User: The target is a stress-response A/B barrel domain-containing protein from Dikarya, possibly a single domain of it.

Target sequence: MTVVHTVLLRFKEDAGADQVKMAIADLLDLKVKCVRADTKQPYMQVTSGGKDNSVEGLRVQQGFQYAFVMEFESTADRDYYAKSDPAHQAYVKTYMPIFEKVIVFDYSKMEF

Starting nanobody, numbered sequentially like the target: EVQLVESGGGLVQAGGSLRLSCVASGILLGLGMSAWYRQPPGNERDWVATILHGVGVSADSVKGRFTVSRDNAKNTLYLQMNSLEPEDTATYYCWDNLSDIWGQGTLVTVSS

Predicted starting complex, target first:
Amino acid sequence: MTVVHTVLLRFKEDAGADQVKMAIADLLDLKVKCVRADTKQPYMQVTSGGKDNSVEGLRVQQGFQYAFVMEFESTADRDYYAKSDPAHQAYVKTYMPIFEKVIVFDYSKMEF
Amino acid sequence: EVQLVESGGGLVQAGGSLRLSCVASGILLGLGMSAWYRQPPGNERDWVATILHGVGVSADSVKGRFTVSRDNAKNTLYLQMNSLEPEDTATYYCWDNLSDIWGQGTLVTVSS
């Protein structure tokens, strides 16, 4: 029961280019830093992501710049990531001040 | 209809505590960032705290005293305010990042 966790991000206009690069790198590094509390083993994969290069402009008002796609083997792992994981919490605490907009969209693969 | 409705404000003595609530309808707070702002009498609206994925970040002026939290099952944002000071007197507003919707505000008055 794979859960796909998709994040779209827009950074504040005044965020430094180096801060943005670090925020992206540290987000990608969560695949090794996020571990289950009991086993201390990684449980999350970062399977896709990148900078927006769309040409239609349908993202107009929101201005999202980056997408990141993570996968979890279970809803329990996704819930732990979202609510409790200390590496994820530290990431959010460090970088949320430079986020302008964030949207999170989760789904189970091919479930409509 | 989309609404954010704050409650829990009132008159409190310095050193006291209050818990503010913001109930959302027509939108889901859990999809992105939610925040509290406050507007002191005769002043601009100031950022107080923001929450994303169960992680809250607070302004320096309230760090250690105010805690933001969110109950996604109840679609409700909270602000626990401890060790209140007269400078905390303001109208407190709930804000949803994705929808850019504000509540009507709830007044907090801290007497010395």

Reply: Every structure here, and every gain, loss or lack of change, is a computed estimate rather than a measurement.

User: The starting nanobody is the template. What happens when its leucine 98, in CDR3, is changed to tyrosine?

Reply: The mutation is predicted to be very harmful. Leu98 rests against the target's Ile103, a pairing of two aliphatic side chains. With tyrosine, the complex cannot be modelled reliably, so its new contacts are unknown. A long, rigid ring may fit poorly here.

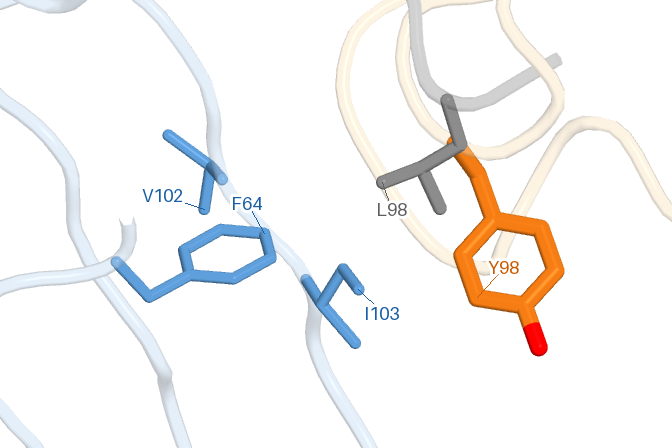
Leucine 98 to tyrosine near Phe64, Val102 and Ile103, with the old side chain gray, the new one orange and target residues blue. These views use one predicted model apiece and draw its polar contacts as dashes; the text counts only contacts that most of the models share.

User: What about valine 55 to glutamine, in CDR2?

Reply: That is a large predicted loss. Val55 lies against the target's Gln89 and Val92, while the variant has no dependable binding position. Glutamine is longer and more polar, and probably replaces that compact hydrophobic contact badly.

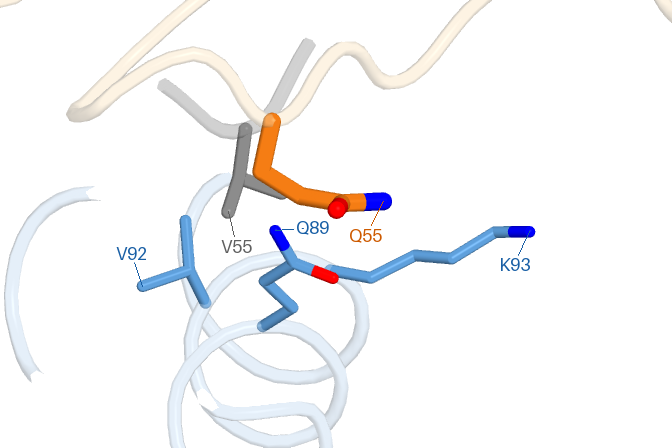
Valine 55 to glutamine, with target Gln89, Val92 and Lys93.

User: And threonine 50 to leucine, also in CDR2?

Reply: The variant is expected to be a weaker binder. Thr50 touches the target's Met96. Leucine would seem a natural partner for methionine, yet the modelled complex becomes uncertain, perhaps because there is room for only a short side chain.

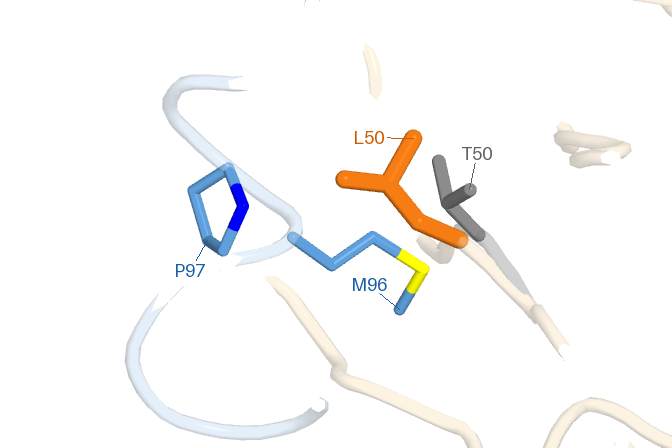
Threonine 50 to leucine, with target Met96 and Pro97.

User: How does isoleucine 51 to phenylalanine fare?

Reply: It is predicted to be harmless, with no real gain, so the template keeps Ile51. Both side chains only graze the target's Met96, which suggests that this CDR2 position contributes little to the interface.

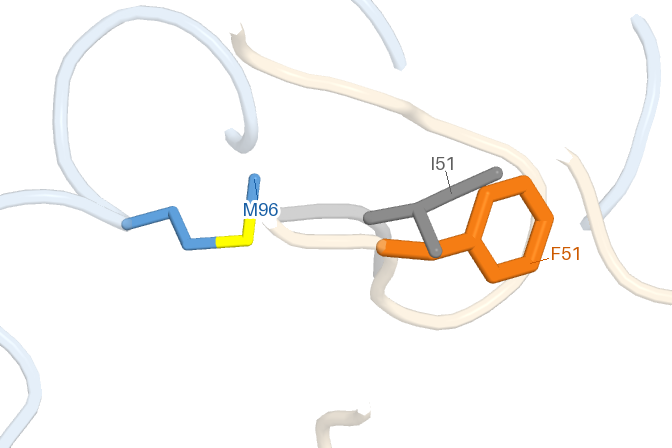
Isoleucine 51 to phenylalanine, with target Met96.

User: What does threonine 50 to glutamate do?

Reply: It brings a large predicted loss. Thr50's contact with the target's Met96 again gives way to an unreliable model. Glutamate, like leucine, is longer than threonine, and putting a charge beside a hydrophobic methionine may explain the greater damage.

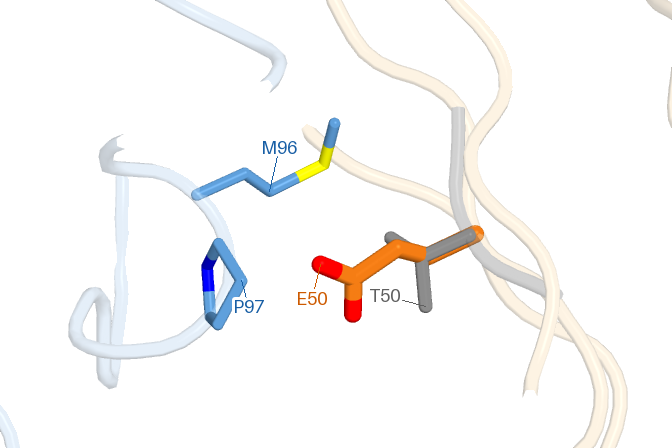
Threonine 50 to glutamate, with target Met96 and Pro97.

User: In CDR3, what comes of asparagine 97 to lysine?

Reply: This variant is expected to be a much weaker binder. Asn97 hydrogen bonds to the backbone of the target's Glu100 and Val102. It also leans against the target's Lys101 and bonds to it through its own backbone. The lysine variant has no trustworthy placement, plausibly because lysine cannot copy the short amide's pattern of donating and accepting bonds.

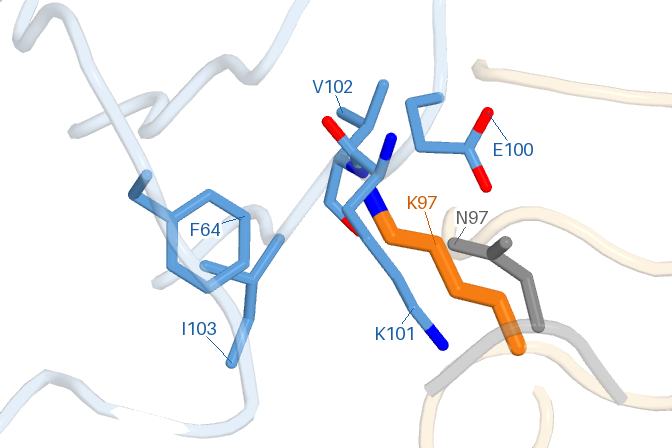
Asparagine 97 to lysine, laid onto the template's pose, with target Glu100, Lys101 and Val102.

User: Suppose we change leucine 98 to arginine.

Reply: The mutation is predicted to be strongly harmful. Leu98's contact with the target's Ile103 has no clear replacement, since the complex is too uncertain to read. Arginine and tyrosine are both longer and more polar than leucine, so this spot seems to prefer a moderate, nonpolar side chain.

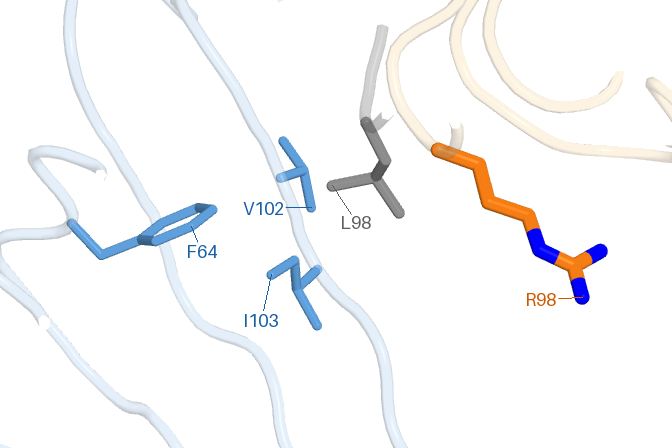
Leucine 98 to arginine, with target Phe64, Val102 and Ile103.

User: What about glycine 32 to tyrosine, in CDR1?

Reply: The result is a large predicted loss. Gly32 just brushes the target's Val102, and with tyrosine no convincing complex emerges. The loop may need glycine's small size or backbone freedom to lie close to the target's strand.

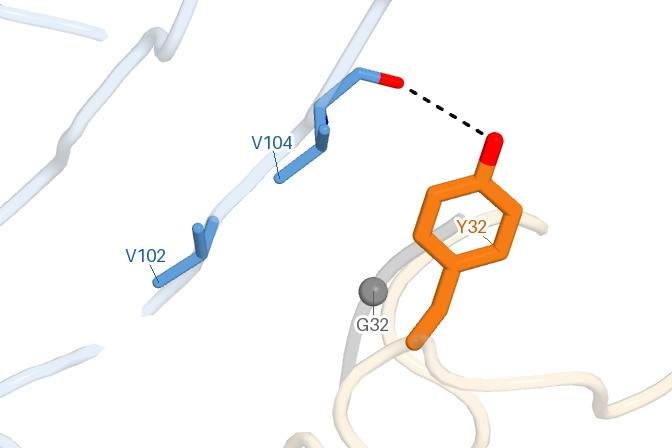
Glycine 32 to tyrosine, with target Val102 and Val104.

User: And histidine 53 to tyrosine, in CDR2?

Reply: This variant is expected to be a much stronger binder, and it becomes the template. His53 hydrogen bonds to the target's His88 and touches both that residue and Val104. Tyr53 instead hydrogen bonds to the target's His5 and nestles among His5, Ala82, His88 and Val92. The larger ring probably fills the space between helix and sheet better, while its hydroxyl reaches a new polar partner.

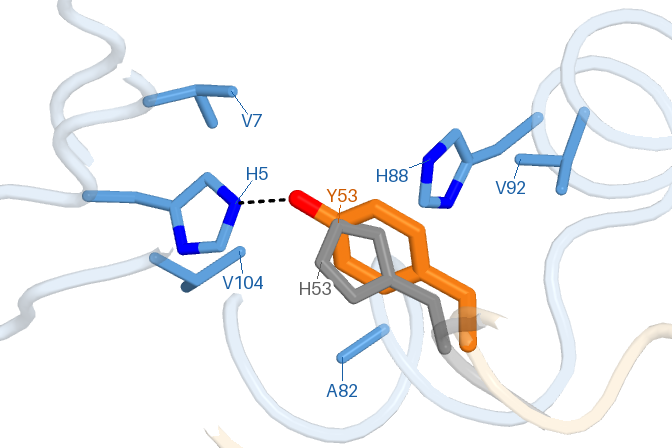
Histidine 53 to tyrosine, with target His5, Ala82, His88, Val92 and Val104.

User: With Tyr53 in place, what does glycine 54 to serine do?

Reply: It is predicted to be helpful, and Ser54 joins Tyr53 in the template. Gly54 makes no lasting contact, whereas serine hydrogen bonds to the target's Gln89 and to the backbone of its Lys83. The gain may come from having a side chain that reaches these helical residues, or from a less flexible loop.

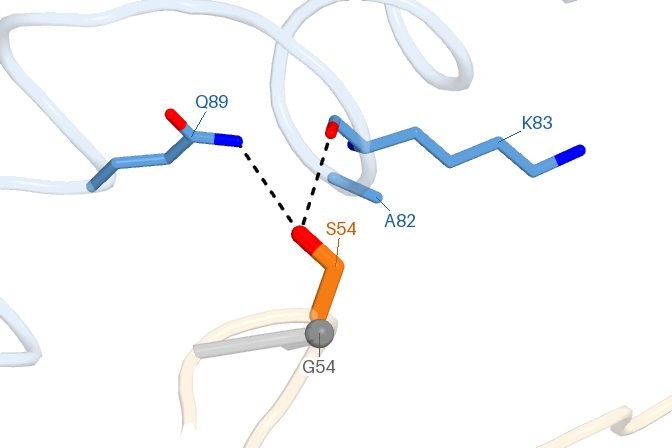
Glycine 54 to serine, with target Ala82, Lys83 and Gln89.

User: How does tyrosine 53 to asparagine compare with that template?

Reply: It is a large predicted loss. In the template, Tyr53 bonds to the target's His5 and also touches Ala82, His88, Val92 and Val104. Asn53 reaches only the target's His88, with which it forms a hydrogen bond. That bond apparently cannot make up for the space the ring leaves empty.

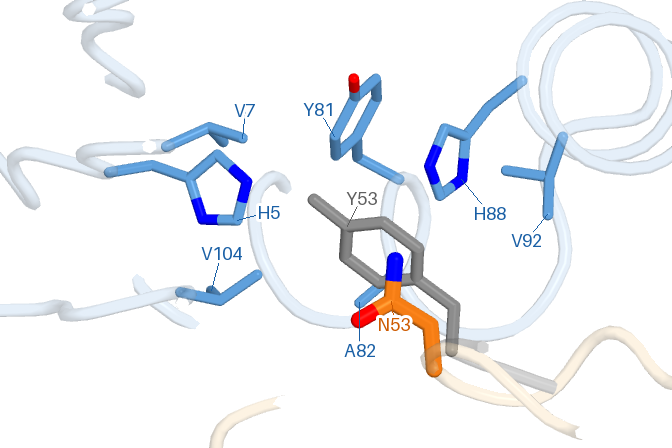
Tyrosine 53 to asparagine, with target His5, Ala82, His88, Val92 and Val104.

User: What happens with asparagine 97 to isoleucine?

Reply: The mutation is predicted to be harmful. Asn97's hydrogen bonds disappear, and Ile97 only skims the target's Glu100 and Lys101. The nanobody's Met33 picks up a contact with Lys101, but that seems poor compensation for leaving the strand's backbone groups without their polar partner.

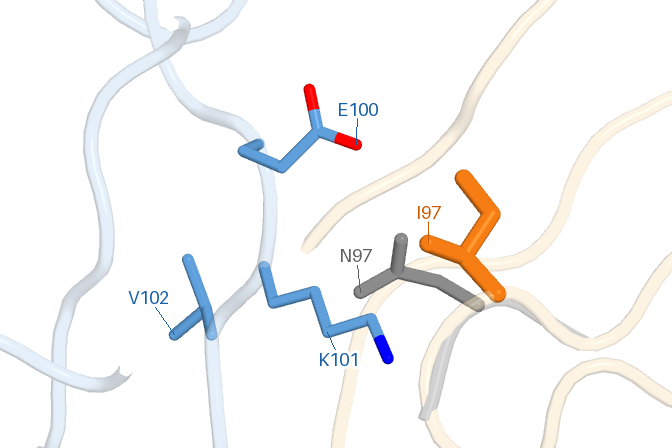
Asparagine 97 to isoleucine, with target Glu100, Lys101 and Val102.

User: And leucine 52 to tyrosine, in CDR2?

Reply: The variant is expected to be a far weaker binder. Leu52 sits in a hydrophobic patch formed by the target's Val92, Met96, Phe99 and Val102. Tyr52 keeps those neighbours and adds Val104, but the nanobody's Tyr53 loses touch with Val92. The bulkier, partly polar residue may crowd the patch and disturb the ring next door, so extra contact need not mean a better fit.

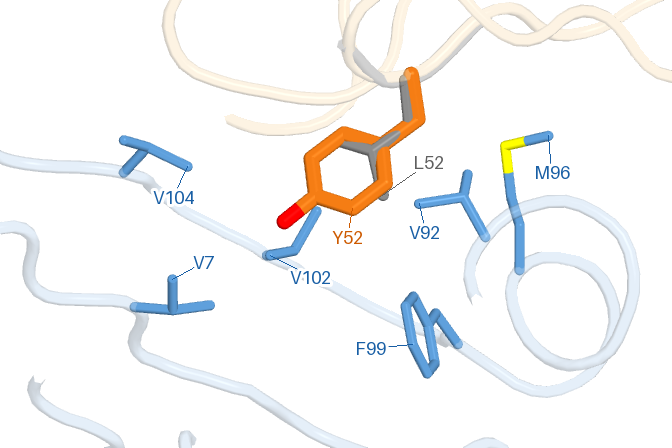
Leucine 52 to tyrosine, with target Val92, Met96, Phe99, Val102 and Val104.

User: What does glycine 32 to asparagine give?

Reply: It gives a predicted loss. Where Gly32 scarcely meets the target's Val102, Asn32 forms a hydrogen bond to the backbone of the target's Val104. However, the nanobody's Leu31 loses its own backbone-to-backbone bond with Val104. The trade looks unfavorable and, together with the tyrosine trial, suggests that a side chain here upsets how CDR1 meets the strand.

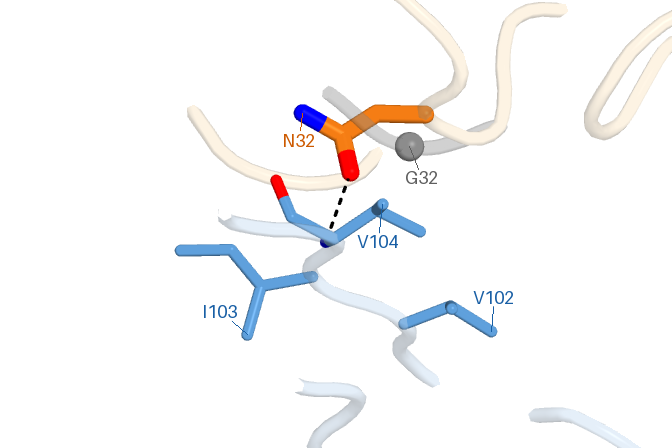
Glycine 32 to asparagine, with target Val102, Ile103 and Val104.

User: What about serine 54 to tyrosine?

Reply: This is predicted to be harmless but no improvement, so Ser54 stays. Serine's hydrogen bonds to the target's Lys83 and Gln89 are replaced by tyrosine lying against Ala82 and Lys83. The position evidently has room for a ring, whose surface contact may offset the lost bonds.

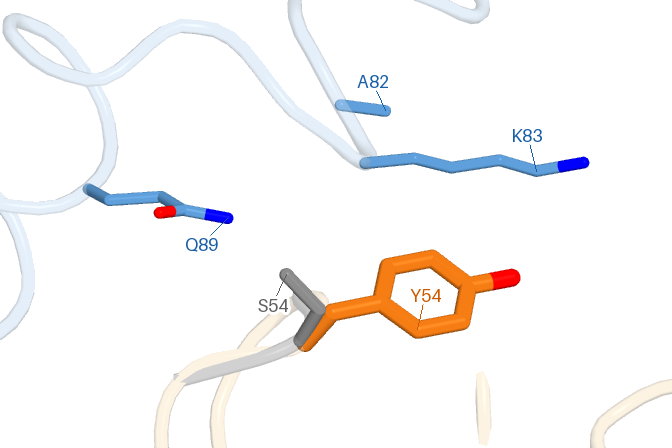
Serine 54 to tyrosine, with target Ala82, Lys83 and Gln89.

User: How does tyrosine 53 to phenylalanine turn out?

Reply: It is expected to make a weaker binder. Phe53 keeps the ring's contacts with the target's His5, Ala82, His88, Val92 and Val104, but cannot hydrogen bond to His5. Only the hydroxyl is removed, so that bond probably matters. The loss is smaller than with asparagine, which suggests that the ring contributes too.

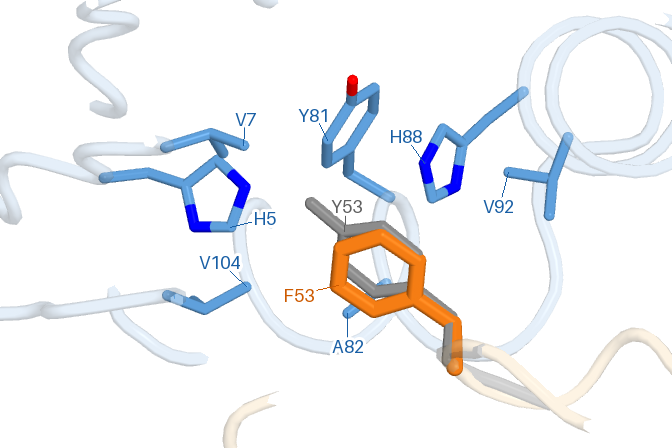
Tyrosine 53 to phenylalanine, with target His5, Ala82, His88, Val92 and Val104.

User: In CDR1, what is the effect of methionine 33 to arginine?

Reply: It is predicted to be very harmful. Met33 fits against the target's Met96, Phe99 and Val102. Arg33 keeps the Met96 contact and trades the rest for hydrogen bonds to the backbone of the target's Phe99 and Glu100, while the nanobody's Ser54 settles against Lys83. These additions probably cannot repay the cost of putting a charge at a hydrophobic patch.

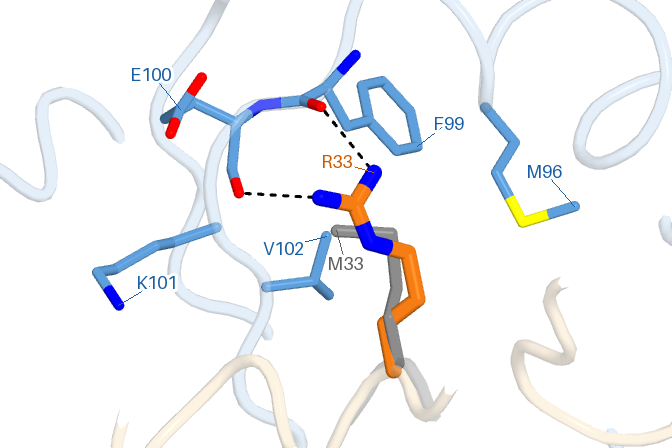
Methionine 33 to arginine, with target Met96, Phe99, Glu100 and Val102.

User: And serine 54 to valine?

Reply: The predicted effect is neutral, and the template keeps serine. Val54 rests against the target's Lys83 and Gln89, the same residues to which Ser54 hydrogen bonds. Since valine and tyrosine both roughly match serine, those bonds look replaceable, and having a side chain here may matter more than its chemistry.

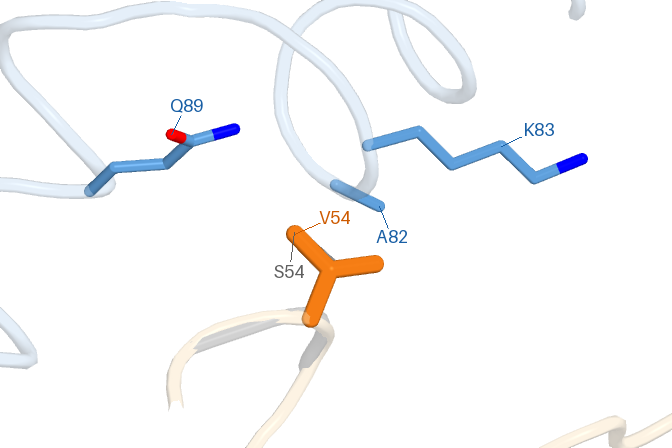
Serine 54 to valine, with target Ala82, Lys83 and Gln89.

User: What comes of asparagine 97 to glutamine?

Reply: That is a predicted loss, so Asn97 stays. Gln97 still touches the target's Lys101 and bonds to the backbone of Val102, but Asn97's hydrogen bonds to Glu100 and Lys101 are gone. The amide is the same, only one carbon farther out, which suggests that length matters as well as polarity.

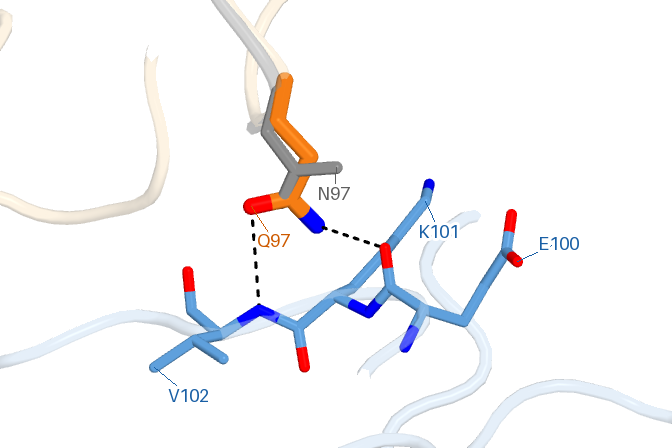
Asparagine 97 to glutamine, with target Glu100, Lys101 and Val102.

User: Which design is best overall, and what does this target want from a binder?

Reply: The best design carries histidine 53 to tyrosine and glycine 54 to serine. It is expected to be a much stronger binder than the starting nanobody, and its interface is modelled with confidence.

Final sequence: EVQLVESGGGLVQAGGSLRLSCVASGILLGLGMSAWYRQPPGNERDWVATILYSVGVSADSVKGRFTVSRDNAKNTLYLQMNSLEPEDTATYYCWDNLSDIWGQGTLVTVSS

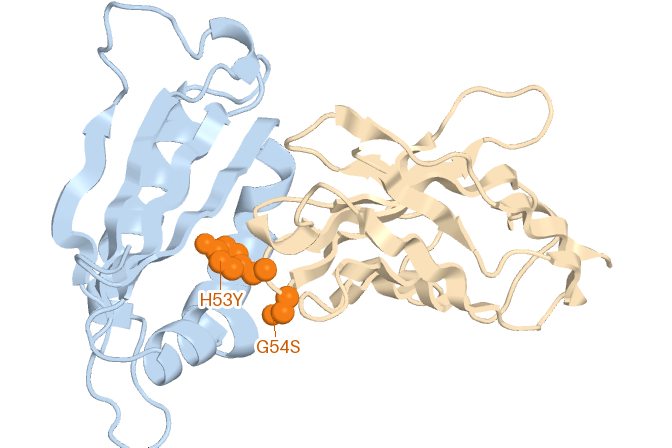
The whole final complex, with the target pale blue, the nanobody pale orange and the side chains that differ from the start as orange spheres.

The predictions favor an aromatic ring with a hydroxyl at nanobody position 53, where tyrosine lies among the target's Ala82, His88, Val92 and Val104 and bonds to His5. Position 54 beside it is permissive: serine improves on glycine, and valine or tyrosine does about as well.

They also favor nonpolar side chains of moderate size over the target's hydrophobic surface. The nanobody's Met33 and Leu52 cover the patch around Met96, Phe99 and Val102, its Val55 meets Val92, and its Leu98 meets Ile103 and, in the final model, Phe64. The short Thr50 suits the spot beside the target's Met96. The nanobody's Val57 touches Lys93 and Met96, though no trial tests it.

Along the target's strand from Glu100 to Val104, the predictions favor well-placed backbone hydrogen bonds. These come from the short amide of the nanobody's Asn97 and from the backbone of its Leu31, with glycine kept at position 32.

They disfavor charges at nanobody positions 33, 50, 97 and 98, longer side chains at 50, 52, 55 and 98, and the side chains tried at 32. Above all, they warn against gaining a new contact at the expense of one that already fits well.